# Mutations in a nanobody designed against a bacterial growth inhibitor

The target was a bacterial growth inhibitor.

Target sequence: MTSTVELGEVYVCVFPFTSGQAAKARPVLVLMDLGPDCLVCRITSVPHRGFLDLPVANWQEAGLEKPSTIRLSRLVTVEKPLLRLRIGRLAREDFDRVRALWNEKFRL

Starting nanobody (VHH), numbered sequentially along the chain: QVQLVESGGGVVQPGRSLRLSCAASGFTFSKSTVGWYRQAPGKQRELVASINSNGRVTNYADSVKGRFTISRDNSKNTMYLQMNSLKPEDTAVYYCAKIGHYDTNYFNYWGQGTQVTVSS

Co-folded model of the target and the binder:
Amino acid sequence: MTSTVELGEVYVCVFPFTSGQAAKARPVLVLMDLGPDCLVCRITSVPHRGFLDLPVANWQEAGLEKPSTIRLSRLVTVEKPLLRLRIGRLAREDFDRVRALWNEKFRL
Amino acid sequence: QVQLVESGGGVVQPGRSLRLSCAASGFTFSKSTVGWYRQAPGKQRELVASINSNGRVTNYADSVKGRFTISRDNSKNTMYLQMNSLKPEDTAVYYCAKIGHYDTNYFNYWGQGTQVTVSS
């Protein structure tokens, strides 16, 4: 059974090992359910102030362990099994800011 | 120093229950995602259950859904695993873990493990 993910959910994503590299866990924000795959963006604990970076105001409510930044410039499509643990969902205020920035900047 | 100490393992008959406890220290337990893993002989360590910092989000392996319940008491820095309707395939060493979220070469910090054996 393929699990459904929802826009705005936060997962810990584990990227598969490549030769010579240790696996790394990263929080990600779910942006789109693609069926067997999911579009996500990276969440980082390192402050970034680029035009596609958003501080998470309510990071603890979202399930994050420390102050965090959403990086909409760091998009990746992953297979759903790499979303190892659901840890929360963005608070409405934070999600609304993500939606607004996305709709402003991702015009074609 | 992160420390995780499991207790409550043992030998039980199929259909019985056990409750595992994990005492945590050396980190802010109330802000951390924590969980239980297990490793059976000849198998890789697998996630059994996890629980986020406020207890509102849990994850379970399909093989234990409906039988196992993870919980936490942040005031006691303790995590629990209630294991009901135990089956021989639940036999494993059970480890509690602090699950890392960020930029680390380590996913988890582990306890020493406690043996659970389910046999007739």

All structures and outcomes described here were predicted computationally, and none was tested by experiment.

## T104E

Compared with the starting design, which served as the first template, the mutant carrying T104E showed essentially no change in predicted affinity. Binder Thr104, in CDR3, only grazed target Ala23, Lys24 and Ala25. The glutamate grazed Lys24 alone and formed no salt bridge with it, despite their opposite charges. The mutation was not kept.

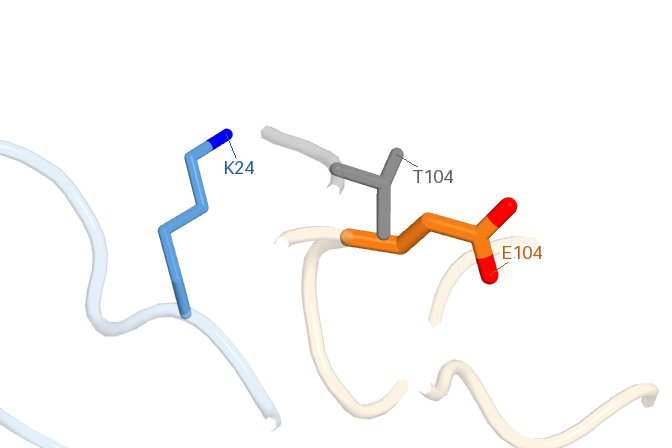
T104E beside target Lys24, with the old side chain in gray, the new one in orange and target residues in blue. The close-ups each come from a single predicted structure, whose polar contacts are dashed; some don't hold up in repeat predictions, and the text doesn't count them.

## N105I

The predicted verdict on N105I was neutral for binding, and the template stood. Asparagine and isoleucine both made only glancing contact with target Ala22 and Ala23, so this CDR3 position probably lay too far out to bury a hydrophobic side chain.

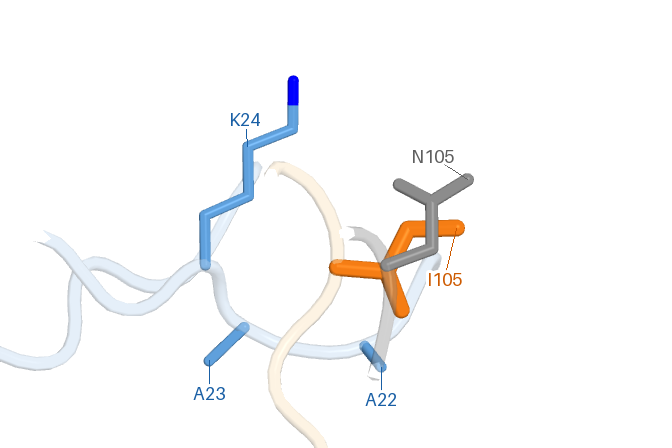
N105I beside target Ala22, Ala23 and Lys24.

## T58R

T58R, compared with the template, was predicted to preserve affinity and was not adopted. Like the threonine it replaced in CDR2, the arginine merely brushed target Arg86, which may explain why the added positive charge carried no evident penalty.

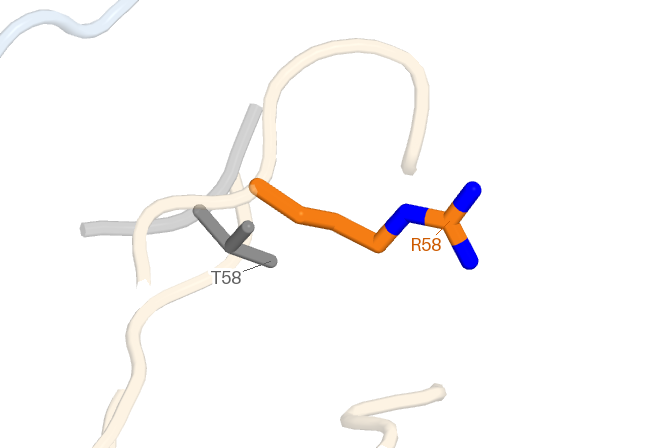
T58R, with no target residue near enough to be drawn.

## H101P

What H101P did to this binder was to lower its predicted affinity sharply. Binder His101 in CDR3 had rested against target Val12, Glu65 and Ile87, whereas the mutant could not be placed reliably and was discarded. Proline restricts the backbone and lacks an amide hydrogen, so it may have distorted the loop as well as removing the imidazole contacts.

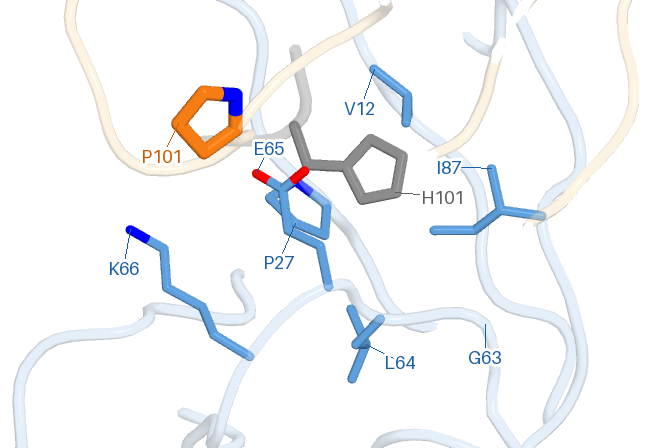
H101P laid onto the template's pose, among target residues including Val12, Glu65 and Ile87.

## T33L/N59W/F107M

Relative to the template, the mutant carrying T33L/N59W/F107M showed a large loss of predicted affinity and was dropped. Binder Asn59 in CDR2 had packed against target Leu85 and hydrogen-bonded to the backbone of target Arg86. Binder Thr33 in CDR1 had only skimmed target Ile87, and Phe107 in CDR3 had made no consistent contact. No dependable binding mode emerged, and this mutant alone could not show which mutation was responsible.

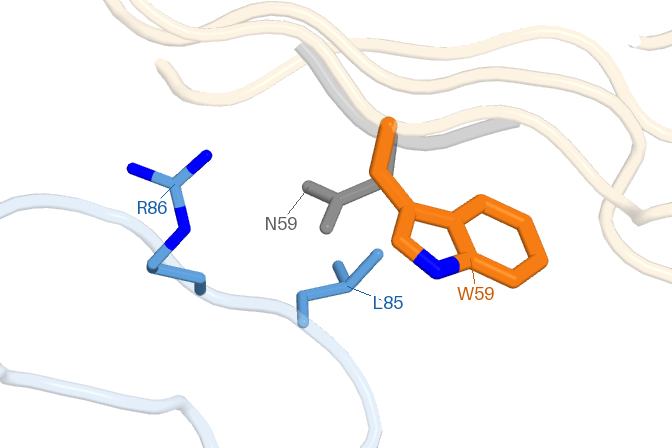
N59W from the triple mutant, laid onto the template's pose beside target Leu85 and Arg86.

## G100F

G100F was computed to be destabilizing for binding and was rejected. Binder Gly100 in CDR3 had lightly touched target Val12 and Ala25, while the phenylalanine only grazed target Glu65. Binder Asn52 also lost its hydrogen bond to the target Ile87 backbone, and binder Tyr102 its packing against Glu65. The bulky ring apparently found no pocket and displaced other parts of the interface.

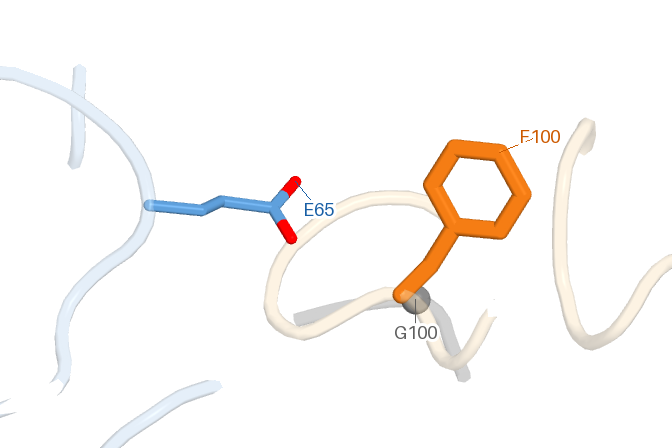
G100F beside target Glu65.

## H101K

H101K was predicted to reduce affinity greatly relative to the template, which was retained. The histidine's packing against target Val12, Glu65 and Ile87 gave way to a complex too uncertain to interpret. Although lysine could in principle pair with Glu65, its charge may have been poorly accommodated beside the valine and isoleucine.

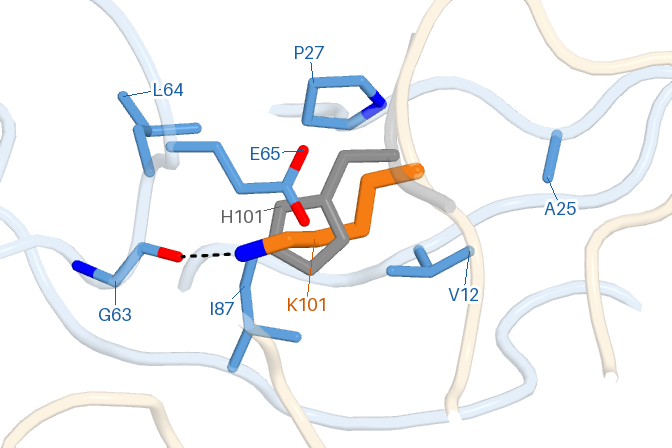
H101K among target residues including Val12, Glu65 and Ile87.

## Y102L

The effect of Y102L was a steep fall in predicted affinity. Binder Tyr102 in CDR3 had lain against target Pro27, Thr44, Ser45, Glu65 and Lys66 and hydrogen-bonded to target Ser68. The mutant had no well-defined position on the target and was set aside. Leucine, shorter and branched, possibly lacked the reach or shape for this site.

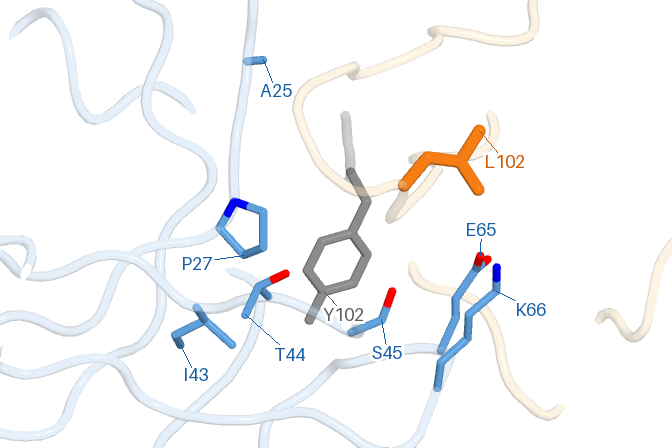
Y102L among target residues including Pro27, Thr44, Ser45 and Glu65.

## N52D

In comparison to the template, the N52D mutant showed a loss of predicted affinity and was not kept. Binder Asn52 in CDR2 had hydrogen-bonded to the backbone of target Ile87, which the aspartate scarcely touched. The salt bridge from binder Lys98 to target Glu65 also disappeared, as did the packing of binder Ile99 on target Leu85. Aspartate matches asparagine in size but cannot donate a side-chain hydrogen bond, suggesting that a neutral donor mattered here.

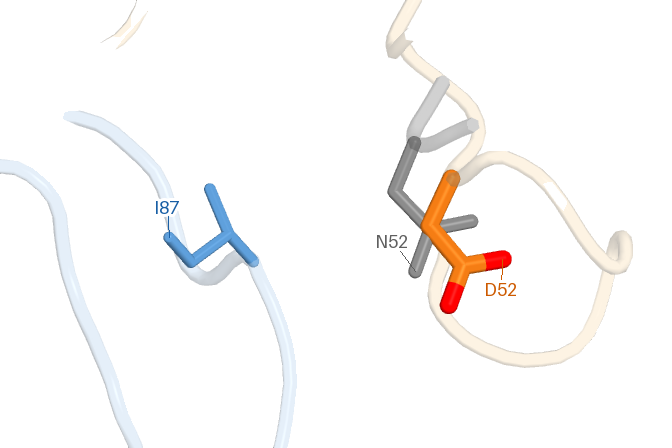
N52D beside target Ile87.

## N59W

On its own, N59W was modelled as destabilizing for binding, and the template stood. The binder's new tryptophan still packed against target Leu85 but lacked the hydrogen bond to the target Arg86 backbone. Binder Asn52, Val57 and Lys98 lost their respective interactions with target Ile87, Arg86 and Glu65, as though the indole had shifted the binder. The predicted loss was smaller than in the triple mutant, implying that T33L, F107M or both had added to it there.

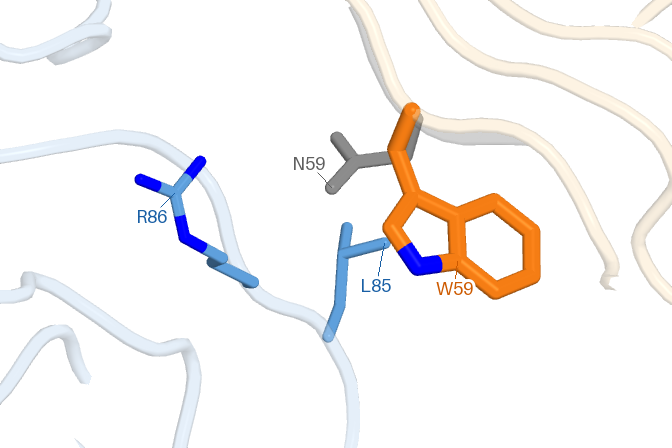
N59W beside target Leu85 and Arg86, with the template laid onto the mutant's pose.

## G100A

G100A, set against the template, was predicted to preserve affinity and was not carried forward. Alanine kept the glycine's faint contacts with target Val12 and Ala25. Taken with G100F, this suggested room for a methyl group but not for an aromatic ring.

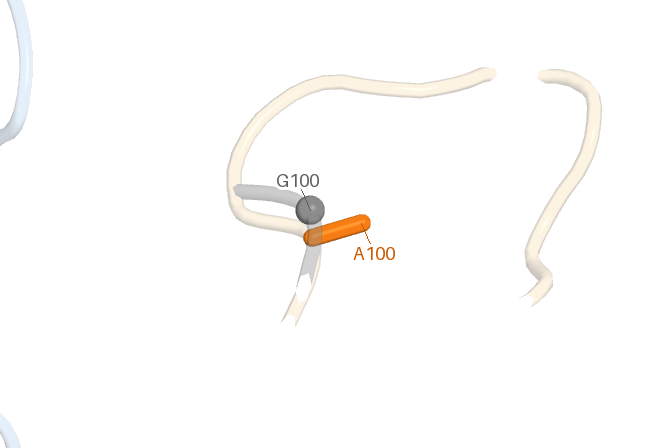
G100A, with no target residue close enough to appear.

## V57T

What V57T did was to raise the binder's predicted affinity, and this mutant became the template. Binder Val57 in CDR2 had packed against target Arg86 and Ile87, and threonine extended that contact to Gly88. The neighboring binder Thr58 also gained a backbone hydrogen bond to target Arg86. Threonine keeps valine's branched shape while exchanging a methyl for a hydroxyl, which may have let CDR2 settle closer to the polar backbone of this target strand.

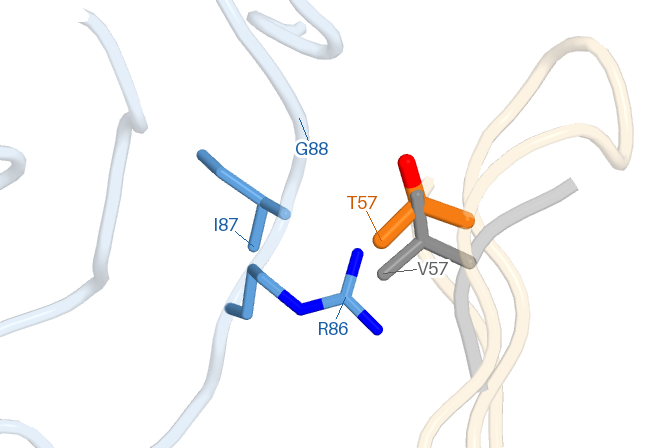
V57T beside target Arg86, Ile87 and Gly88.

## T58K

Compared with the new template, the mutant carrying T58K showed no appreciable change in predicted affinity and was not adopted. Lysine retained the hydrogen bond from the binder backbone to target Arg86, an interaction that needs no particular side chain.

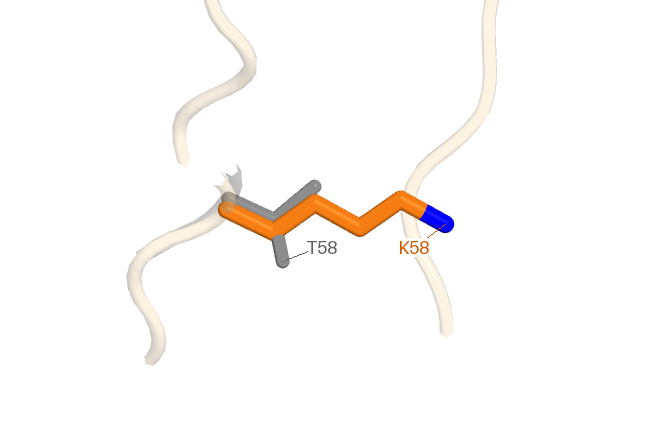
T58K, with no target residue within drawing distance.

## S53N

The predicted verdict on S53N was stabilizing for binding, and it joined V57T in the template. Binder Ser53 in CDR2 had only brushed target Gln60, whereas asparagine hydrogen-bonded to the backbones of target Gln60 and Leu64 and packed against Gly63. In addition, binder Asn52 now packed on target Ile87, and binder Asn54 bonded to the Gln60 backbone. The longer amide side chain seemingly bridged a gap that serine could not.

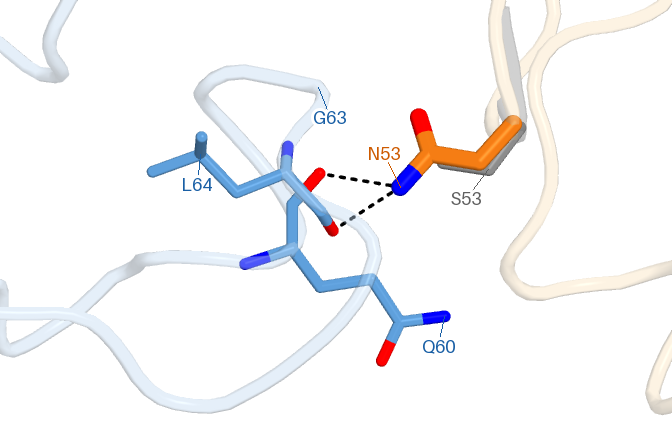
S53N beside target Gln60, Gly63 and Leu64.

## K31E/H101I/T104E

K31E/H101I/T104E was predicted to preserve the template's affinity and was not retained. In CDR1, Glu31 kept the lysine's packing on target Trp59 and added a hydrogen bond to target Gln60. Binder Ile101 still contacted target Val12 and Glu65, but lost the histidine's packing on Leu64 and Ile87 and its bond to the Glu65 backbone. Binder Glu104 stayed peripheral, near target Ser45. Meanwhile, binder Tyr102 gained a bond to the Glu65 backbone and ceased to pack on target Thr44. Gains and losses may have cancelled.

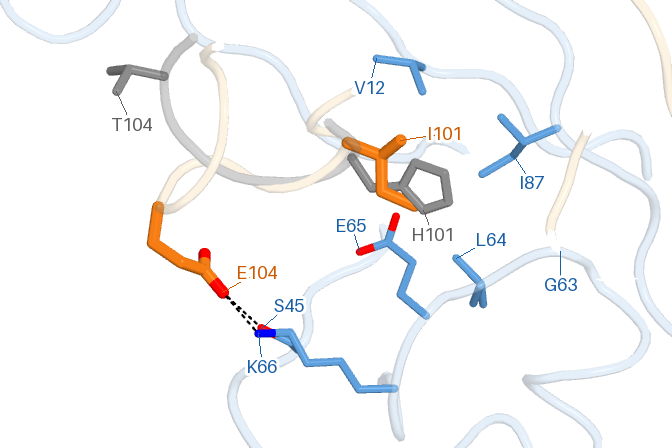
H101I/T104E among target residues including Val12, Ser45, Glu65 and Ile87.

## K31L/H101T/Y102Q

Together, K31L/H101T/Y102Q raised predicted affinity, and all three mutations entered the template. Binder Leu31 packed against target Gln60 as well as Trp59. Binder Thr101 kept the packing on target Val12 and Ile87, though not Leu64, and hydrogen-bonded to Glu65. Binder Gln102 gave up much of the tyrosine's packing, yet lay against target Pro27 and Leu64, kept the bond to Ser68 and added one to the Glu65 backbone.

Binder Asp103 lost its main-chain hydrogen bond with target Ala25. Neutral polar side chains may have suited the target loop around Glu65 well enough to offset this, but the gain could not be assigned to any one mutation.

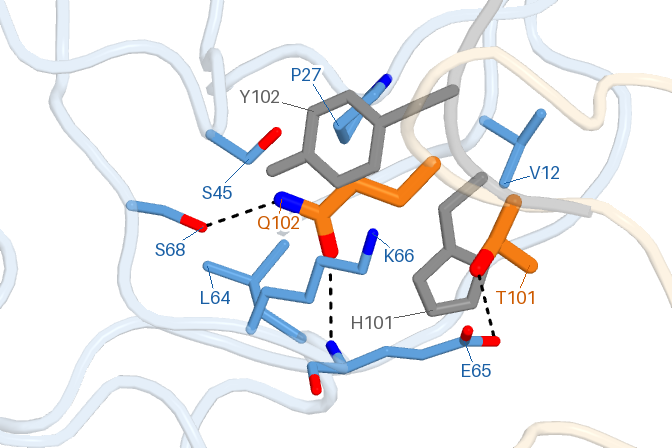
H101T/Y102Q among target residues including Val12, Pro27, Glu65 and Ser68.

## N59L

Against this template, the mutant carrying N59L showed a loss of predicted affinity and was rejected. Leucine maintained the packing on target Leu85 but could not replace the hydrogen bond to the target Arg86 backbone. Binder Thr57 also lost contact with target Gly88, and binder Thr58 its bond to Arg86. Since both leucine and tryptophan fared worse, the missing amide was a likelier common cause than bulk.

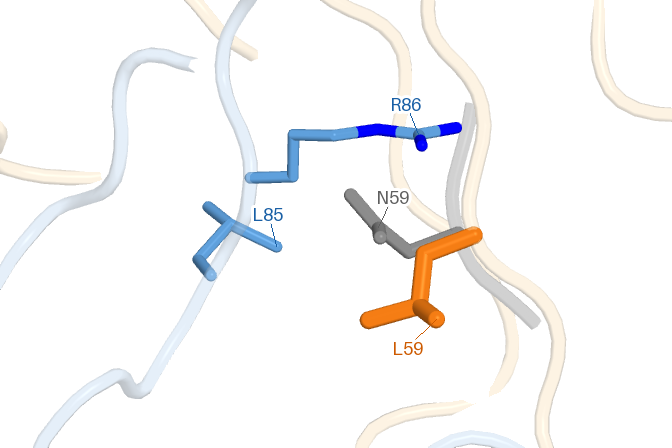
N59L beside target Leu85 and Arg86.

## T58K/Q102M/T104S

T58K/Q102M/T104S was computed to be neutral for binding, leaving the template unchanged. Binder Met102 lacked the glutamine's hydrogen bonds but packed against target Pro27, Thr44, Ser45 and Glu65. Binder Lys58 here lost the backbone bond to target Arg86, and binder Ser104 grazed target Lys24 and Ala25, where threonine had made no stable contact. Broader packing by the long, unbranched methionine may have compensated for the lost bonds.

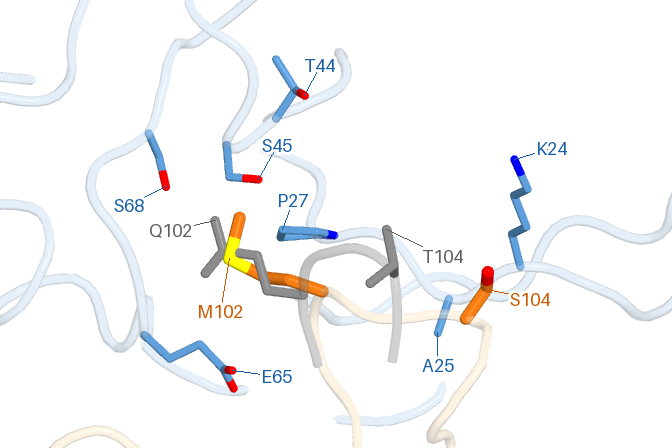
Q102M/T104S among target residues including Lys24, Pro27, Ser45 and Glu65.

## D103G

D103G left the binder's predicted affinity about the same and was not kept. Binder Asp103 in CDR3 by now only skimmed target Ser45, and glycine made similarly faint contact with target Lys24 and Ala25. The carboxylate thus appeared dispensable in this template.

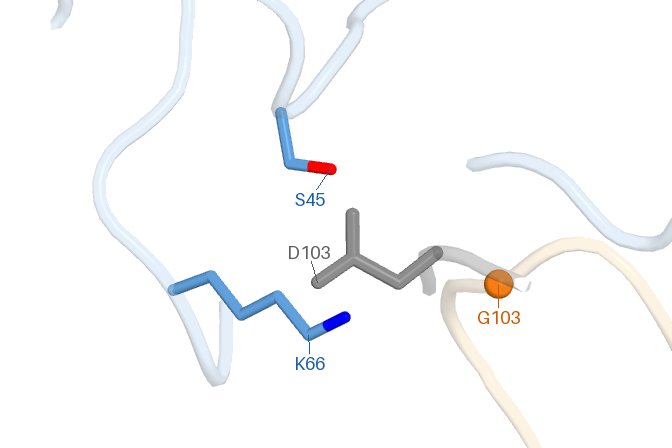
D103G beside target Ser45 and Lys66.

## The final design: K31L/S53N/V57T/H101T/Y102Q

The best design overall carried K31L/S53N/V57T/H101T/Y102Q. It was predicted to bind far better than the starting nanobody, and its interface was modelled with confidence.

Final sequence: QVQLVESGGGVVQPGRSLRLSCAASGFTFSLSTVGWYRQAPGKQRELVASINNNGRTTNYADSVKGRFTISRDNSKNTMYLQMNSLKPEDTAVYYCAKIGTQDTNYFNYWGQGTQVTVSS

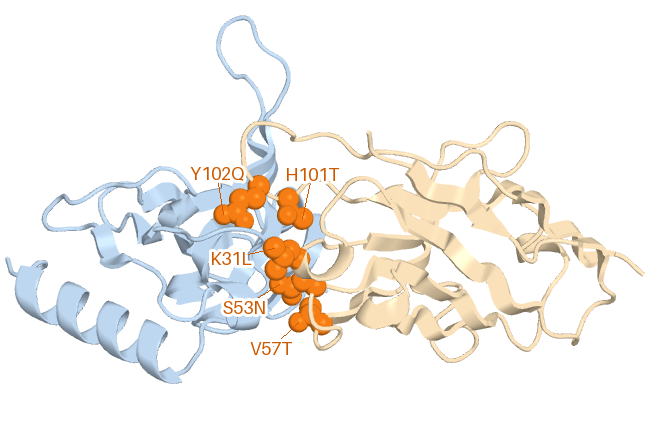
The final complex, with the target in pale blue, the binder in pale orange and side chains that differ from the start as orange spheres.

The predictions favored a CDR2 that met the target's backbone with compact, neutral polar side chains. Binder Asn52, Thr57, Asn59 and the backbone of residue 58 engaged the target strand from Leu85 to Gly88, while binder Asn53 reached target Gln60 and Leu64. Around them, binder Ser50 and Ile99 packed on target Leu85, binder Lys98 paired with target Glu65, and binder Tyr106 rested on target Lys24.

In CDR3, the predictions favored an uncharged residue at 101 that could pack on target Val12, such as threonine or histidine. Position 102 appeared to need reach across the surface around target Pro27 and Glu65, which glutamine, tyrosine and methionine all supplied. In CDR1, Leu31 covered target Trp59 and Gln60, although it was favored only jointly with Thr101 and Gln102.

The side chains tried at binder positions 58, 103, 104 and 105 made little predicted difference. The changes to avoid, on these predictions, were aspartate at 52, hydrophobic replacements for the amide at 59, a bulky ring at 100, proline or lysine at 101, and leucine at 102.